User: How does this 64-residue minibinder sit on its target, a DUF7222 domain-containing protein?

Target: MEITITKKLEAIKSQSDNRLINRVIDDALNEGEDAQTWLEDVHTYGCVSGAVSGLVYYHDTHAFFLEYIEEIEKAFFEYIEQTSIQPKIPEGDIRNWFAWFGYECAVDQLLTKLENDDFIIEE

Starting binder: NRELMKFLRELLKSVEEMDEPSEERDRLFRFFLKIVELVIENTEDPEIRELAIEIRDAIREKLQ

Here is the predicted structure of the unmutated complex.
């Protein structure tokens, strides 16, 4: 029996306490069968692709940043531990940068879970 | 280093623009404070350290 991308995403969401990853999952589920490709495009192209328009369509990246600030903080300090303290140049207001940074981190983590089958499918 | 200076200048701008005390502002400021304290501890560039200290002091003043 094949495992669809939708079933994988639903399994990850049910097994995750990370509200930001779960928000990315909800966005990917809106893409239906294209969810895998959509996630890979966000990962590859970031702010210059349709994934940028997805976050921008929320119309209030400051509200997004404040809603997920704890998850963004965790992602940021994990990033700093793994790399140097040289974050990418902000494109204007730094709150927008952190919103995008957090979203892209969650996409990367989700793609890693999908690649590694890091979820349990139960019926 | 130029990218980190640019990042810190935007951080300072955000701190300076937010005069209204609120629970939301203070959470953001505490997050910013962690960032600048890490920069102060780890940078070898005196210009970066001076700017990070300026941001730290601005945050501390507004959190009082």

Model: It binds through two helices in the model. On the first, F7 and L11 meet target I94. On the second, F31, F32 and I35 gather around target F98, while K34 pairs with target E73. All structures and binding effects here are computed, not measured.

User: Imagine a variant that differs only by K34R. How would its affinity compare?

Model: Predicted affinity is higher, so the change stays. Arginine keeps lysine's salt bridge to target E73 and contact with F77, and its broader tip also rests against E73. Binder R27 gains a bridge to E73 too, possibly helping.

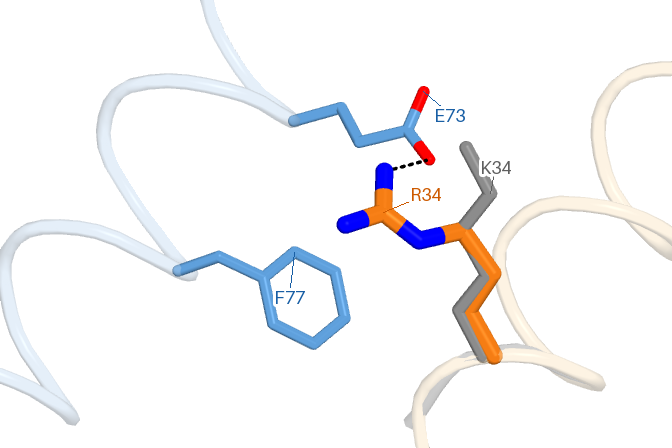
K34R beside target E73 and F77, with the old side chain gray, the new one orange and target residues blue. Dashes in these pictures mark polar contacts in a single prediction; the text counts only contacts that most of the models share.

User: Is binding lost with E3I, L4Y and R34N together?

Model: Yes, predicted binding falls steeply, so all are discarded. Previously E3 met target I89, L4 grazed Q86 and R34 paired with E73. The variant cannot be placed reliably, and no single change can be blamed yet.

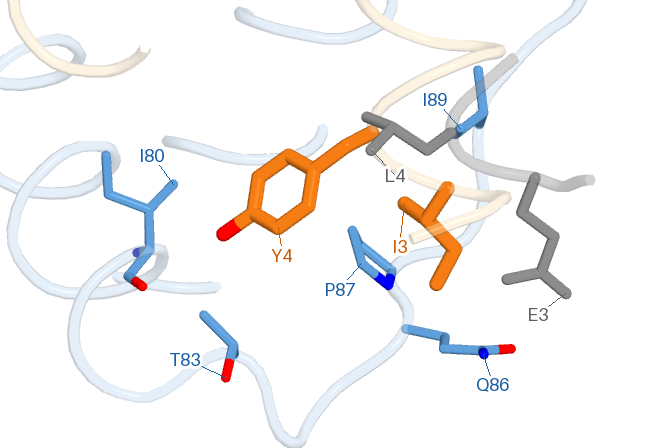
L4Y and E3I near target Q86, P87 and I89.

User: How does L4A look for binding?

Model: Very poor in the prediction, with no dependable placement, so leucine stays. L4 only brushes target Q86, so its contacts don't explain the loss.

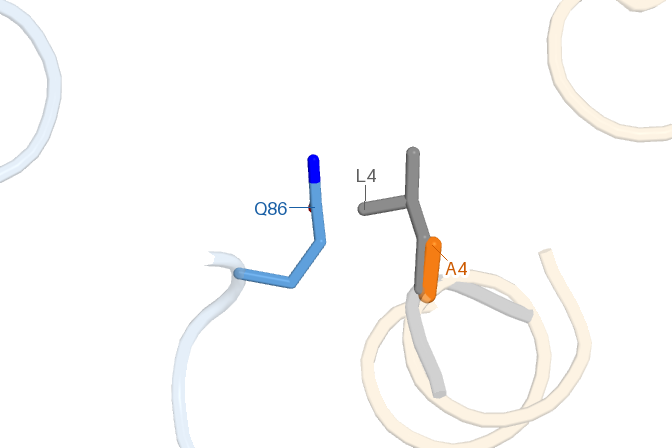
L4A overlaid on the earlier pose, beside target Q86.

User: How does binding shift, if at all, with S14A?

Model: Predicted binding hardly shifts, and the change is not kept. Both side chains only skim target I94, suggesting that serine's hydroxyl contributes little.

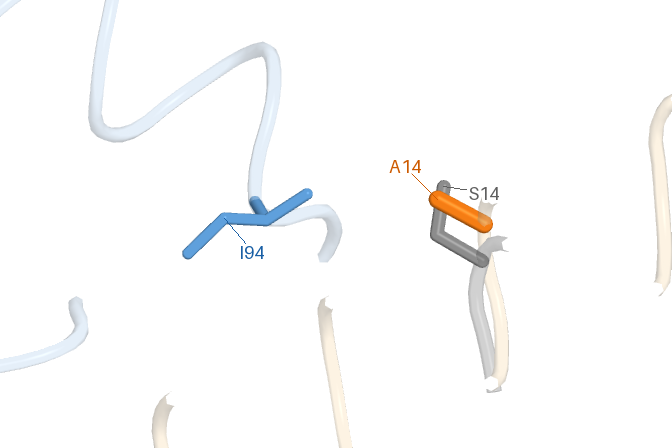
S14A beside target I94.

User: Does F32L leave binding unchanged?

Model: No, predicted binding goes down, so F32 remains. The ring touches target I94 and F98, whereas leucine reaches only F98 and the binder shifts position. The smaller side chain probably underfills this hydrophobic spot.

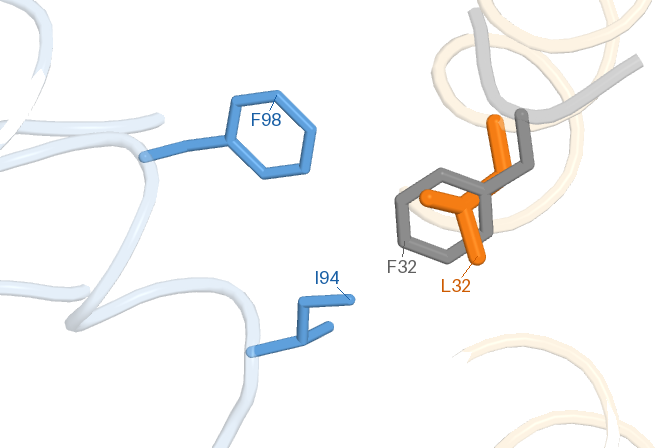
F32L with target I94 and F98.

User: How would E10D compare with the best design so far?

Model: Predicted affinity is far lower, and it is dropped. E10 lies against target P90 in a loop. Aspartate keeps the charge but is one carbon shorter, so reach may matter, though the variant's placement is too uncertain to tell.

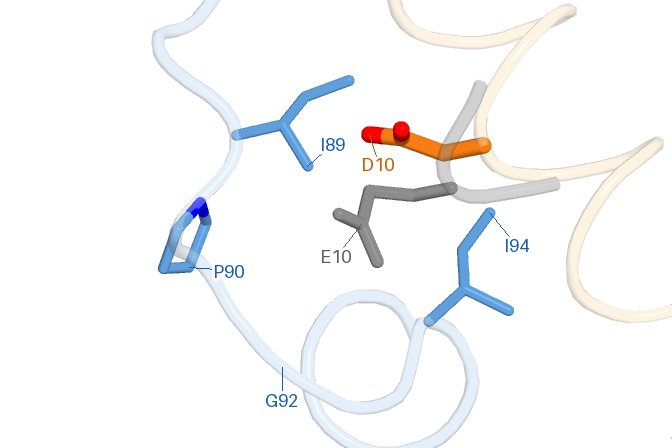
E10D near target I89, P90 and I94.

User: Does E3L cost any binding?

Model: Yes, predicted binding declines sharply, with no trustworthy pose, so E3 stays. It rests on target I89, which might seem to suit leucine, so that contact doesn't account for the result.

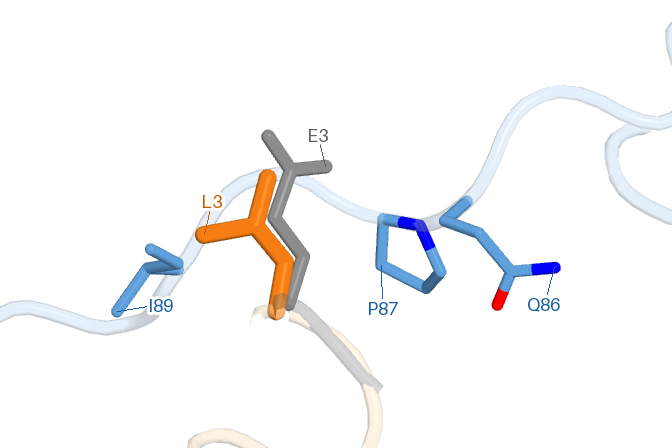
E3L overlaid on the earlier pose, near target Q86, P87 and I89.

User: What is the outlook for F31Q?

Model: Very poor: predicted binding deteriorates badly, and it is rejected. F31 nestles among target F65, I69, E73, F76, F77 and F98. No credible pose emerges with glutamine, which is presumably too polar and slender for this largely aromatic pocket.

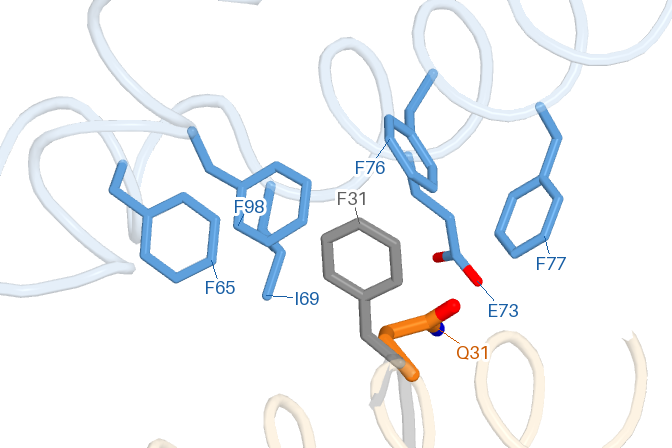
F31Q overlaid on the earlier pose, among target F65, F76, F77 and F98.

User: Which way does binding move with L4I, E24P and F32V?

Model: Far downward in the prediction, so none is kept. The original residues touch target Q86 (L4), L66 (E24), and I94 and F98 (F32), but the new contacts are uncertain. Valine shrinks position 32 further than leucine, and proline could disturb the second helix, though neither is tested alone.

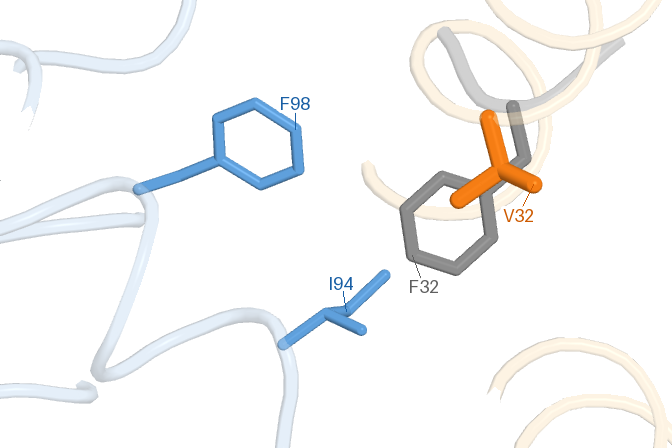
F32V with target I94 and F98.

User: Does binding stay the same with R34N alone?

Model: No, predicted binding drops heavily, leaving no convincing pose, and R34 stays. Short, neutral asparagine cannot form the salt bridge to target E73 that lysine and arginine both make. This change could by itself explain the earlier result with E3I and L4Y.

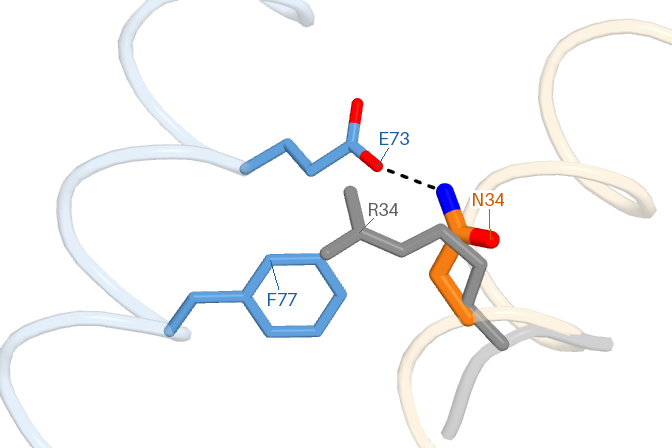
R34N beside target E73 and F77.

User: Suppose the only difference is R27K. How does affinity compare?

Model: It is predicted to be lower, so arginine is retained. Lysine still touches target I69, but its salt bridge goes to E70 instead of E73. Positive charge alone seems insufficient, and the pairing with E73 may matter.

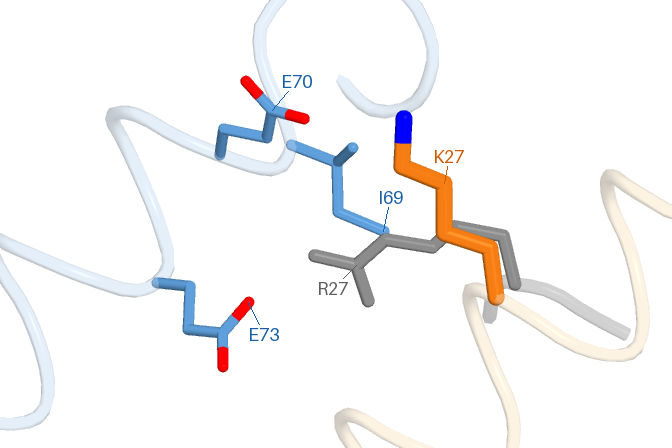
R27K with target I69, E70 and E73.

User: Is binding lost with E10Q, S14A and L28E?

Model: No, predicted binding improves, making this the best design so far. Where E10 rested on target P90, Q10 hydrogen-bonds to its backbone and touches I94. A14 still just skims I94.

L28 lay against target F65 and R95. E28 keeps F65, reaches L66 and I69, hydrogen-bonds to H62 and forms a salt bridge with R95. These polar partners plausibly suit glutamate. S14A was neutral alone, which points toward the other changes, but their shares can't be separated.

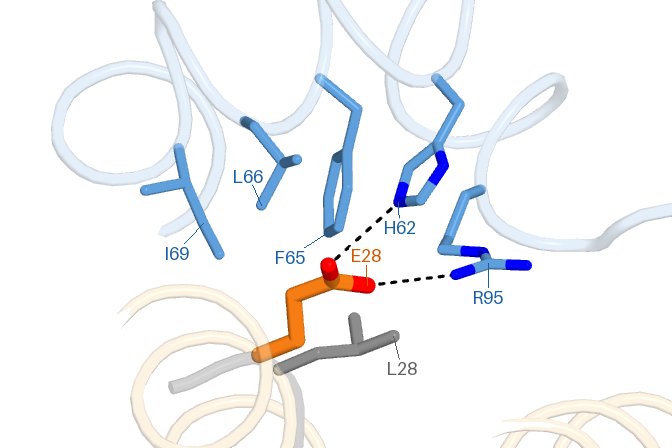
L28E among target H62, F65, L66, I69 and R95.

User: How does F31E look?

Model: Very poor, with predicted binding much weaker and no settled pose, so F31 stays. Glutamate would put a negative charge in the ring's hydrophobic pocket, next to target E73, which is probably unfavorable on both grounds.

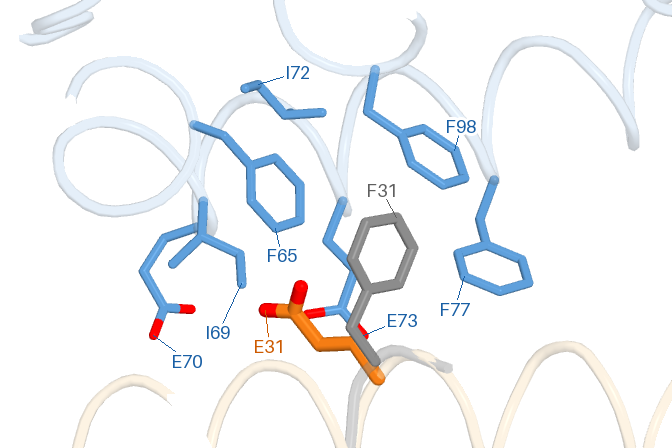
F31E overlaid on the earlier pose, near target F65, E73, F77 and F98.

User: Does binding shift with R27K, E28L and F31A?

Model: It shifts far downward in the prediction, and all are set aside. R27 now bridges to both target E70 and E73, E28 engages H62 and R95, and F31 fills the pocket. The variant has no reliable pose. Losing the ring is a likely cause, but R27K also hurt alone, and leucine cannot make E28's polar bonds.

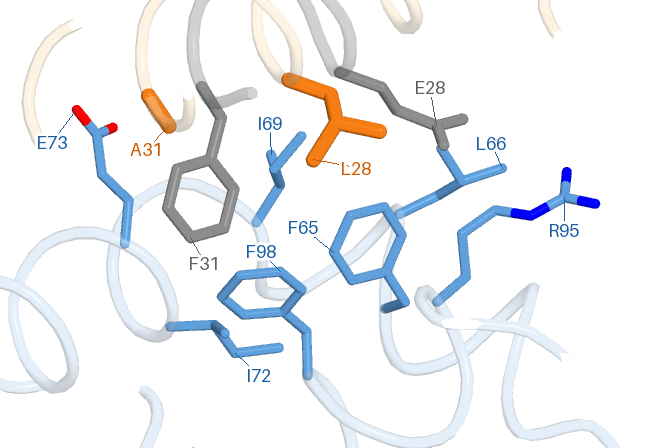
F31A and E28L near target F65, I69, R95 and F98.

User: Does M18W leave binding unchanged?

Model: No, predicted binding goes up, and the change is carried forward. In the loop after the binder's first helix, methionine touched target R95, while tryptophan lies against H62. Binder E28 now fits against R95 as well as pairing with it, but loses L66. The broad ring may cover this edge of the site better.

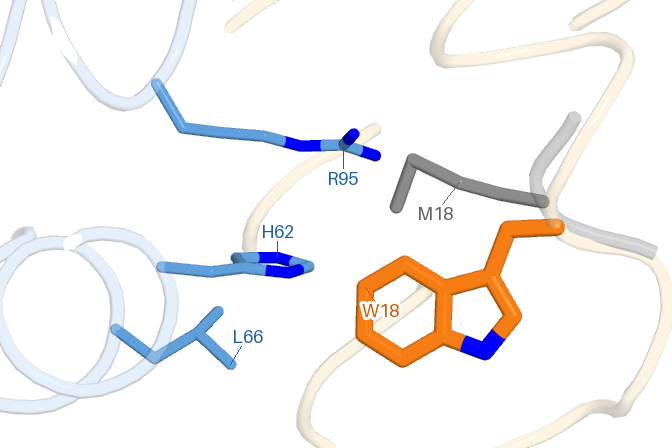
M18W with target H62, L66 and R95.

User: Imagine L4H, F7L and R27H together. How would affinity compare?

Model: Predicted affinity is much lower, so none is adopted. Beforehand, L4 touches target Q86 and makes a backbone hydrogen bond with it, F7 meets I89, I94 and F98, and R27 bridges to E70 and E73. Leucine offers less surface than F7, and mostly neutral histidine is a poor substitute for arginine. With the placement uncertain and the changes combined, the cause stays open.

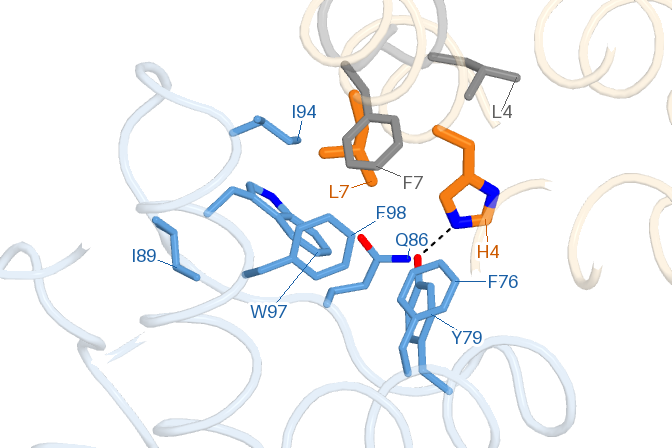
F7L and L4H near target Q86, I89, I94 and F98.

User: Which design is best overall?

Model: The one carrying E10Q, S14A, M18W, L28E and K34R. It is predicted to bind far better than the start, with a confidently modelled interface.

Final binder: NRELMKFLRQLLKAVEEWDEPSEERDREFRFFLRIVELVIENTEDPEIRELAIEIRDAIREKLQ

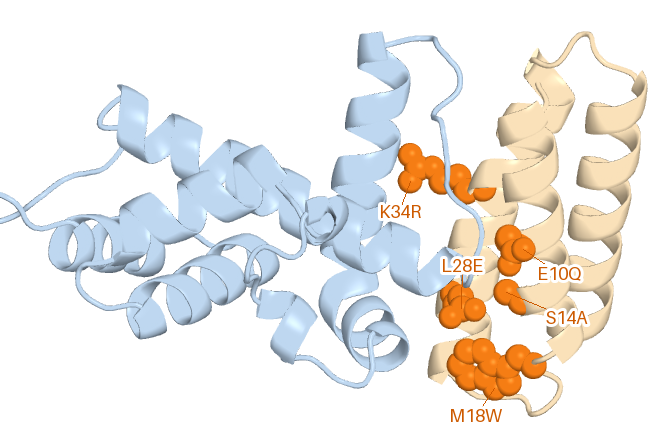
The final complex, with the target pale blue, the binder pale orange and the changed side chains as orange spheres.

User: What does this target want from a binder?

Model: The predictions favor a hydrophobic center with matched polar edges. Binder F31 fills the pocket around target F65, F76, F77 and F98, supported by F32 and I35, while F7 and L11 cover I94. Arginines at binder positions 27 and 34 suit the acidic patch at target E70 and E73, and tryptophan at 18 suits H62. E28, facing target H62 and R95, and Q10, by the target loop, are favored as part of a combination.

The predictions disfavor polar residues at binder position 31, a smaller side chain at 32, lysine at 27, asparagine at 34 and aspartate at 10. They also favor keeping E3 and L4, although those residues' modest contacts don't reveal why.